User: How does a small protein hold on to a surface where greasy side chains sit among charged ones? That is the problem at this site on a deaminase from Bacteroidales.

Target sequence: MAKVQIVFAMTIDGYFPDDDRLMEWIREDRNGFILWEQHGTFSIAPDYPMVDLICFKDSASSDSIFQAIISKREDTEILRRLSVYHLPDEIVIYMLPVISGHGIRISDFLDPCFWNLHSSKSFRNGICRLIYRKTLQ

Starting 78-residue minibinder: GVSREFREFARELLEEHEALIAAFNPDEKRQVLAFIKQMFAENRKEFGGRYDPNDPEHQAFGARYREGFEALLRRLAQ

Computed backbone of the complex, before any changes:
Amino acid sequence: MAKVQIVFAMTIDGYFPDDDRLMEWIREDRNGFILWEQHGTFSIAPDYPMVDLICFKDSASSDSIFQAIISKREDTEILRRLSVYHLPDEIVIYMLPVISGHGIRISDFLDPCFWNLHSSKSFRNGICRLIYRKTLQ
Amino acid sequence: GVSREFREFARELLEEHEALIAAFNPDEKRQVLAFIKQMFAENRKEFGGRYDPNDPEHQAFGARYREGFEALLRRLAQ
């Protein structure tokens, strides 16, 4: 069974980070989004039909990764669409050491269910990378 | 697999109710997903994944699942 993987950054209080030095690191450092782009089998386009993802996920190779990387504010629409049908299986969170208090709240677009922590890693700049996976569907 | 025609049928069905589905709680959303997966499975079983919108048997199949889906949505929305 293929995996739907979401990779994104957010503030401690759950907002899409404002443009700053830390988002530049997220997008450009070898440990940031680039690491995950190397493993994706299929990048989910913003307008990709969710019904096709539902259908193809069951038939795709178990090695397949349908991936959405939330790099710009506009990309949060992909997350909203995926969450309507509980499609994400794994989320990779880059937690920035920032409290925003305003903006697009990414947590509003995440499935309210149990997510099992698979791994965590901290970086010297204060960013923590968390990988969560859903339990069985 | 499931044909493009039946995926298009399913896409239209979901889009007609997207705002309602988006407002459902997690258990309700899981039930919607399960219904769609079952609909695809039955289409594969009965018609090999084909869907001809001009074939009366396929039309009846689509109508039955549309009615079932809308009944499910009414129950979840209560």

Model: It has to cover nonpolar groups, such as the target's V51, I54 and V84, while leaving nearby charges either paired or in water. Every structure and outcome here is a computed prediction, with no binding measurement behind it. Each mutant is made from, and compared with, the best binder so far, called the template.

User: Binder R7 forms a salt bridge with target D52 and rests against C55 and F56. What is your verdict on R to I at position 7: help, hindrance or neither?

Model: A large predicted hindrance. No reliable bound pose emerges, plausibly because isoleucine has neither the charge nor the reach to pair with D52.

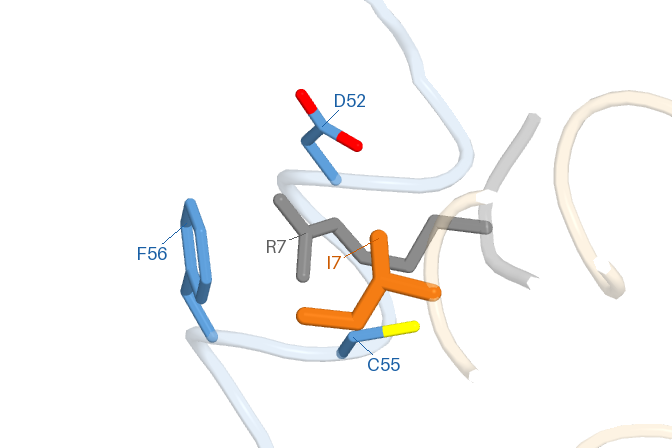
R to I at position 7, with the old side chain gray, the new one orange, and target D52, C55 and F56 blue. Throughout, dashed lines are the polar contacts of just the one model drawn; the discussion ignores those that don't recur across predictions.

User: What happens to affinity with R to Y at position 7, R to K at 11 and G to K at 68? Binder R11 touches target P49 and V51, while G68 has no steady contact.

Model: Predicted affinity falls. The binder's placement becomes uncertain, and this mutant cannot separate the three swaps.

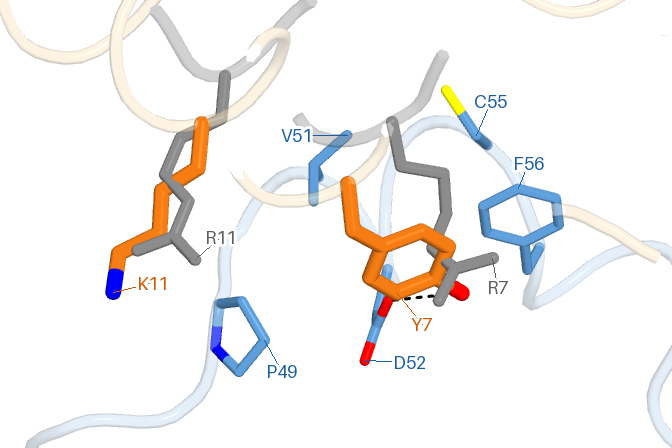
R to Y at position 7 and R to K at 11, near target P49, V51 and D52.

User: Binder K29 lies against target V84 and H86. Tell me plainly whether K to D at position 29 helps or harms.

Model: It harms modelled binding, leaving no trustworthy pose. A short acid probably cannot replace the packing of lysine's long carbon chain.

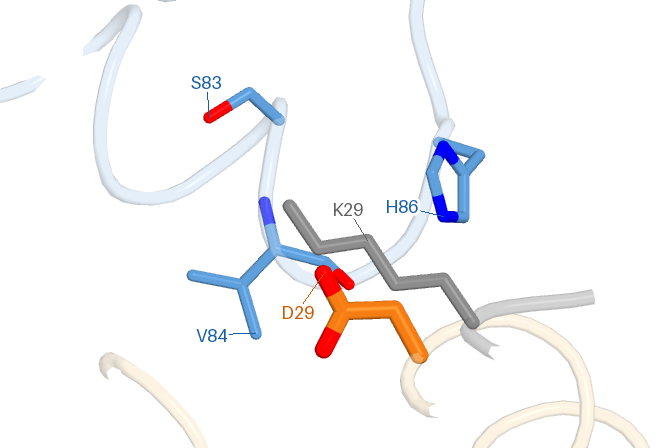
K to D at position 29, near target S83, V84 and H86.

User: Characterise R to Y at position 7 combined with A to D at 19 and A to K at 23. Neither alanine steadily touches the target.

Model: Very unfavourable: predicted binding suffers badly. The complex is poorly defined, and position 7, the only contact altered, is the likeliest suspect.

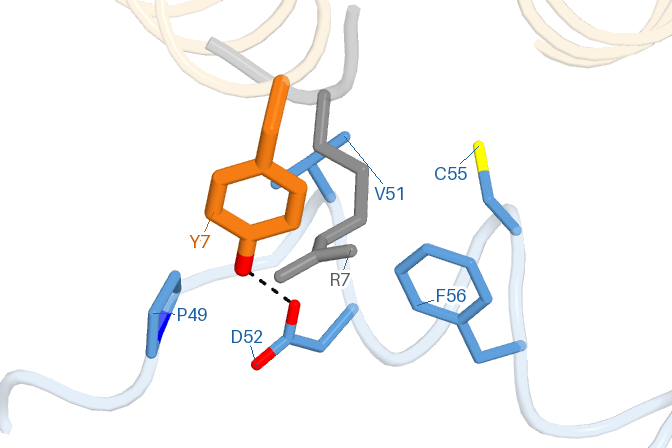
R to Y at position 7, near target D52, C55 and F56.

User: Would ordering K to L at position 29, E to K at 57 and A to R at 63 give me a better binder? Of these, only K29 contacts the target.

Model: No, a roughly equivalent one is predicted, so the template stays. Binder L29 meets target Y85 and H86, and binder K37 gains target I54, while some packing on target C55 and V51 goes. Position 29 apparently can do without its charge, at least alongside these swaps.

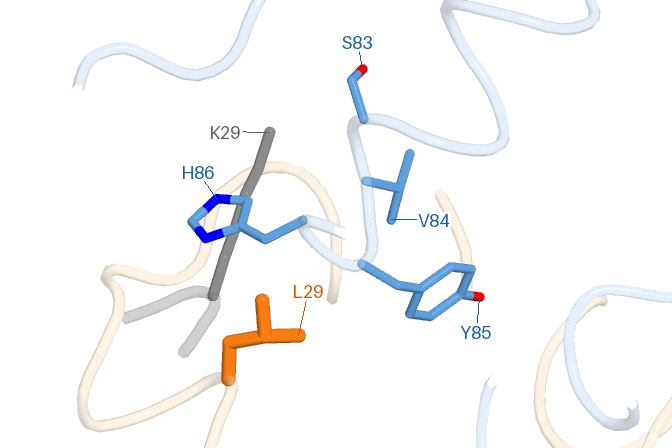
K to L at position 29, near target V84, Y85 and H86.

User: If R to Y at position 7 is made alone, replacing the partner of target D52, does the binder lose grip?

Model: Yes, its predicted grip loosens greatly, with no dependable pose. This swap is enough to do the damage, suggesting that an aromatic ring cannot stand in for the salt bridge.

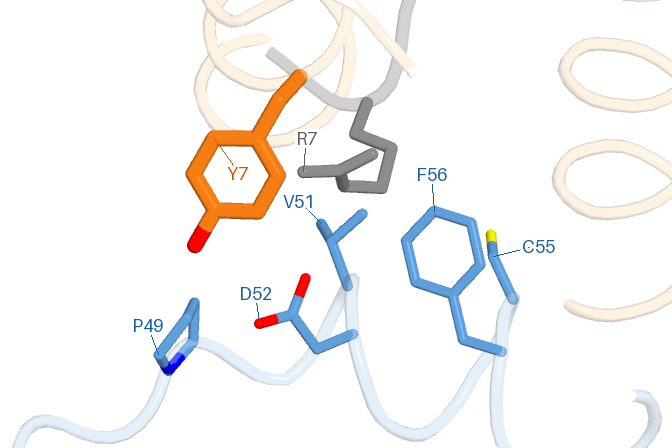
R to Y at position 7, near target V51, D52 and F56.

User: What is your verdict on K to Y at position 29, where lysine lies along target V84 and H86?

Model: A major hindrance, by prediction. No convincing complex forms, perhaps because the rigid ring fits poorly where lysine or leucine can settle.

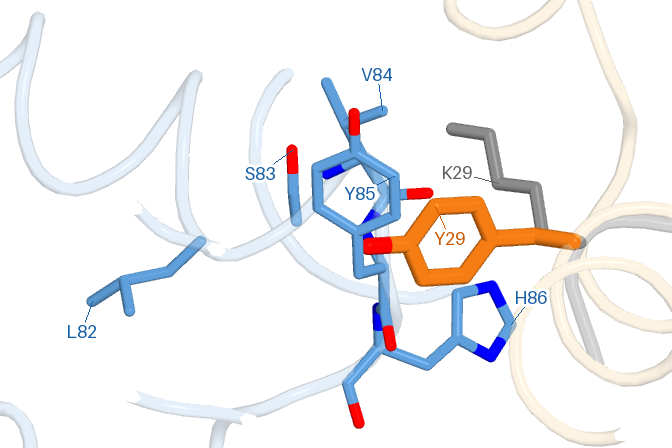
K to Y at position 29, overlaid on the template's pose, near target V84, Y85 and H86.

User: Binder K37 only grazes target I54 and D58. What happens to affinity with K to H at position 37?

Model: Predicted affinity rises sharply, and this mutant becomes the template. H37 sits against both residues, its compact polar ring probably suiting a spot that is part greasy, part acidic. Binder K29 gains target D111 and a hydrogen bond to the S83 backbone, and binder L33 reaches target L87, though some packing on target P49, C55 and P112 is lost.

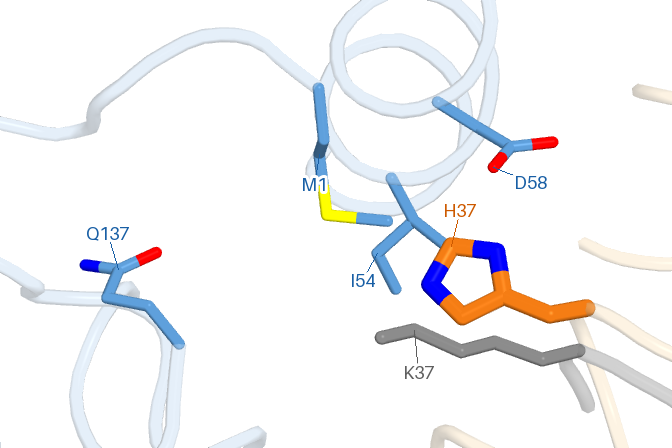
K to H at position 37, near target M1, I54 and D58.

User: Binder R7 still pairs with target D52 and touches C55 and F56. Does R to H at position 7 help or harm?

Model: It harms computed binding severely. H7 hydrogen bonds to D52 and keeps C55 but not F56, while binder R11 takes up a salt bridge to D52. Even so, arginine's length and charge seem hard to replace.

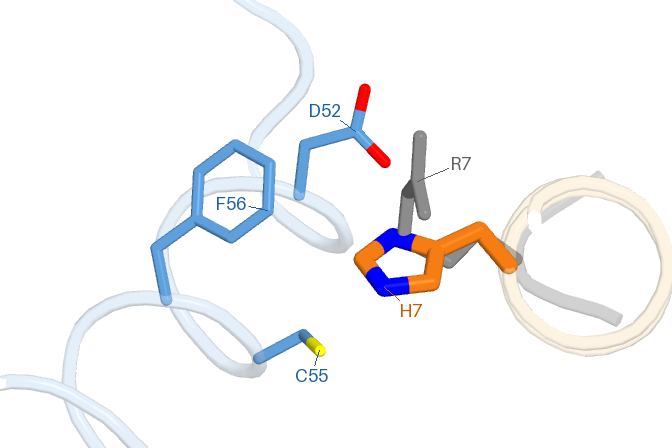
R to H at position 7, near target D52, C55 and F56.

User: Binder V2, in a loop, just brushes target C55. Characterise V to F at position 2.

Model: Strongly unfavourable for predicted binding. F2 does press against C55, and some other contacts appear, but binder R7 loses target F56 and binder H37 loses target I54. The bulky ring may shift the interface out of its better fit.

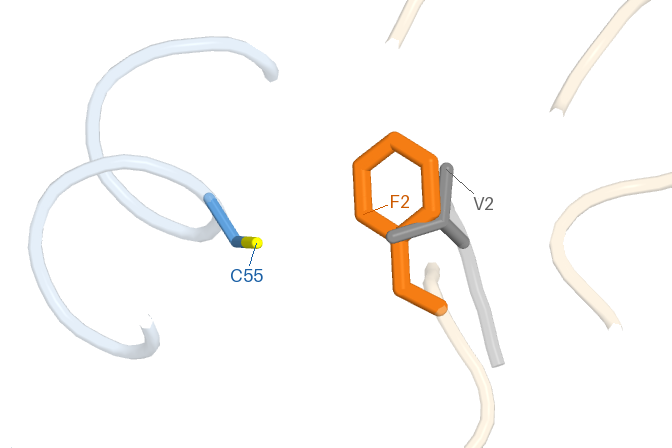
V to F at position 2, near target C55.

User: In this template, binder E18 lightly touches target V84 and Y85. Would E to D at position 18 give me a better binder?

Model: No, a much worse one is predicted. The shorter acid makes a hydrogen bond to Y85, so the contacts do not explain the drop.

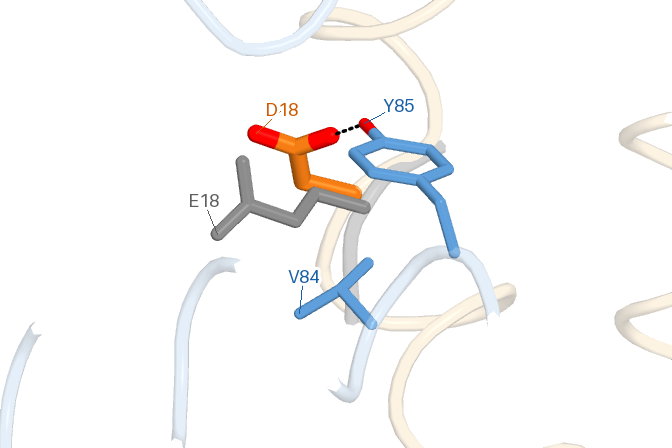
E to D at position 18, near target V84 and Y85.

User: Binder K29 now bonds to the target's S83 backbone, pairs with D111 and touches V84 and H86. Would K to Y at position 29 cost this template grip?

Model: Yes, its modelled grip loosens greatly, and the pose is again unreliable. Tyrosine cannot make that salt bridge, and its bulk probably remains a problem.

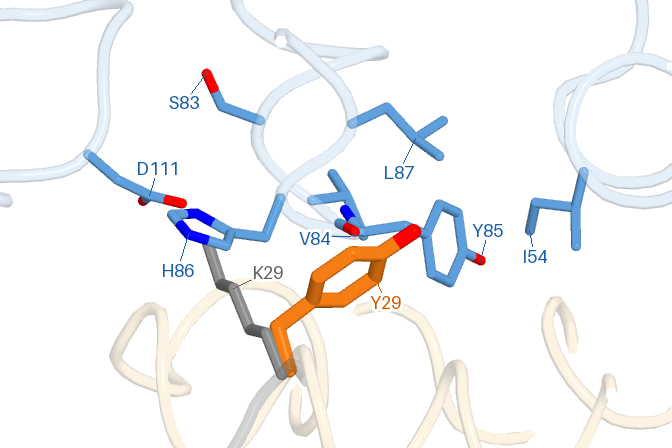
K to Y at position 29, overlaid on the template's pose, near target S83, H86 and D111.

User: Binder P26, in the third helix, leans on target H86. Is P to V at position 26 a help, a hindrance or neither?

Model: A predicted help, so V26 joins H37 in the template. It keeps H86 and adds target D111 and C113. Binder V32 and I36 gain target Y85 and I54 respectively, while binder K29 trades packing on target D111 for a hydrogen bond to S83. Branched valine may fit these target loops better than proline's ring.

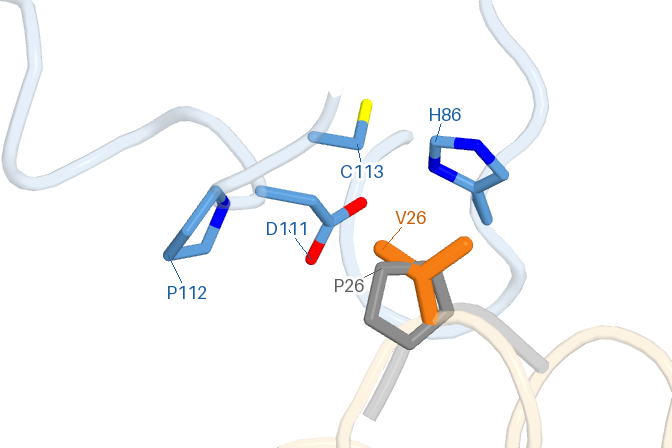
P to V at position 26, near target H86, D111 and C113.

User: Binder Q38 has no steady target contact. What does Q to D at position 38 do to affinity?

Model: Predicted affinity holds about steady, and the template is unchanged. D38 finds no partner either, which probably explains it.

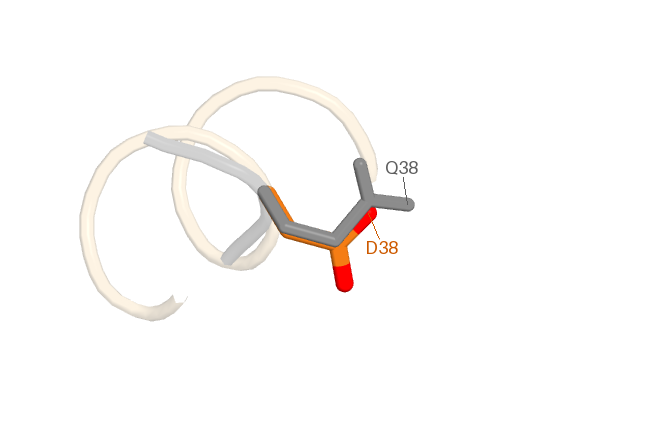
Q to D at position 38, with no target residue close enough to draw.

User: Binder R50 sits in a loop, clear of the target. Does R to K at position 50 help or harm?

Model: Neither, really, in the prediction, so R50 stays. Lysine keeps the charge and likewise remains off the interface.

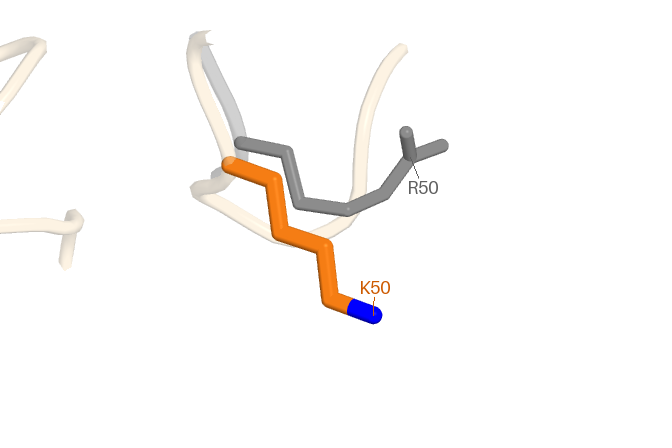
R to K at position 50, with no target residue close enough to draw.

User: Binder E18 now forms a salt bridge with target R80 and rests on V84. Characterise E to W at position 18.

Model: Unfavourable: computed binding suffers. W18 keeps V84 but loses the bridge, and the recently gained contacts with target S83, Y85 and I54 disappear. Since aspartate also fares poorly, glutamate's combination of length and charge may matter.

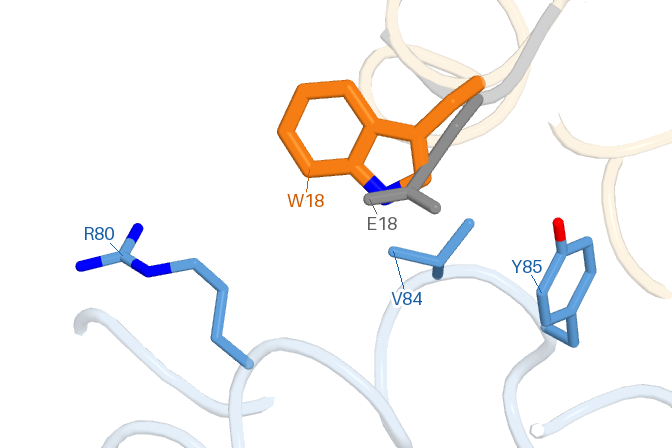
E to W at position 18, near target R80, V84 and Y85.

User: Binder E67, in the fourth helix, makes no lasting target contact. Would ordering E to P at position 67 give me a better binder?

Model: No, a worse one is expected. P67 makes no contact either, but proline lacks the backbone hydrogen that a helix uses, so it may disturb the fold.

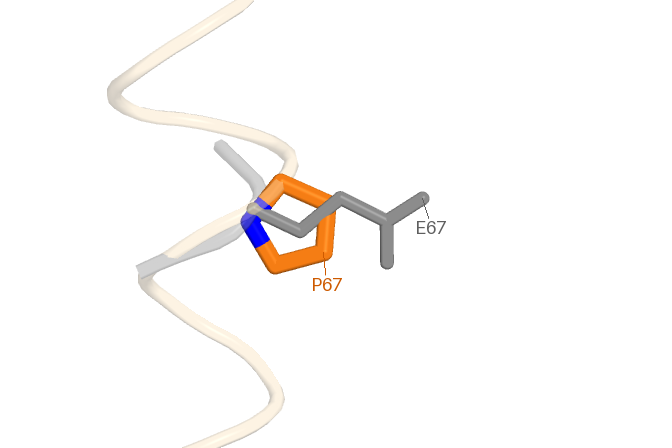
E to P at position 67, with no target residue close enough to draw.

User: Would the binder lose grip with F to L at position 6, A to L at 10 and H to R at 17? Binder A10 skims target V51, and the others have no steady contact.

Model: No, its predicted grip tightens, and all three swaps are kept. L10 nestles against V51, while L6 and R17 stay off the target. Binder V2 gains a backbone hydrogen bond to target S59, binder R11 pairs with target D52, and binder K29 regains packing on target D111, though a few other contacts go. Better coverage of V51 is a plausible cause, but no swap is tested alone.

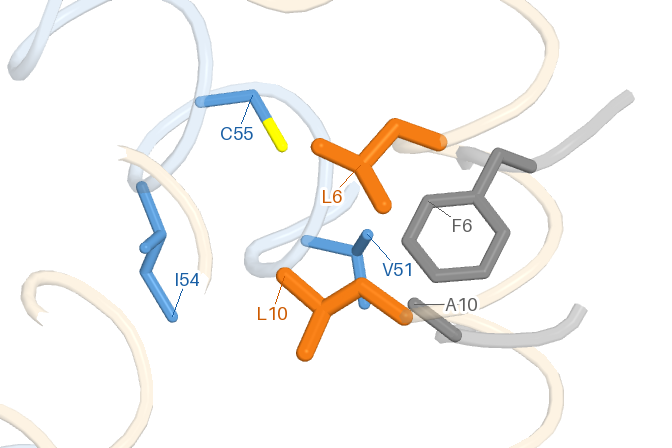
A to L at position 10 and F to L at 6, near target V51, I54 and C55.

User: Which design is best overall?

Model: The one carrying L6, L10, R17, V26 and H37. It is predicted to bind far better than the start, with a confidently modelled interface.

Final sequence: GVSRELREFLRELLEEREALIAAFNVDEKRQVLAFIHQMFAENRKEFGGRYDPNDPEHQAFGARYREGFEALLRRLAQ

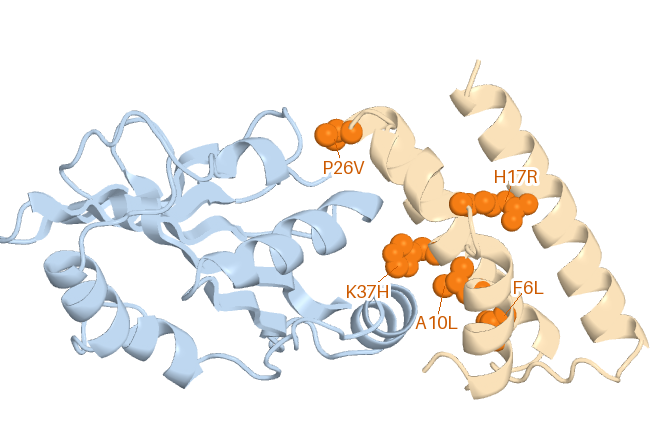
The whole final complex, with the target pale blue, the binder pale orange and the changed side chains as orange spheres.

User: What does this target want from a binder?

Model: The predictions favor nonpolar packing bordered by well-matched polar partners. Binder L10, L14, I21, L33 and F40 cover target V51, I54, C55, V84, Y85 and L87. The target's acids each have company: D52 pairs with binder R7 and R11, D111 with binder K29, and D58 with binder H37 and R44.

Among the binder positions varied, the predictions favor arginine at 7, glutamate at 18, a small branched valine at 26, a compact polar histidine at 37, and lysine at 29, where leucine may be tolerated. They disfavor replacing R7, adding aromatic bulk at 2, 18 or 29, placing a short acid at 18 or 29, and putting proline into the helix at 67.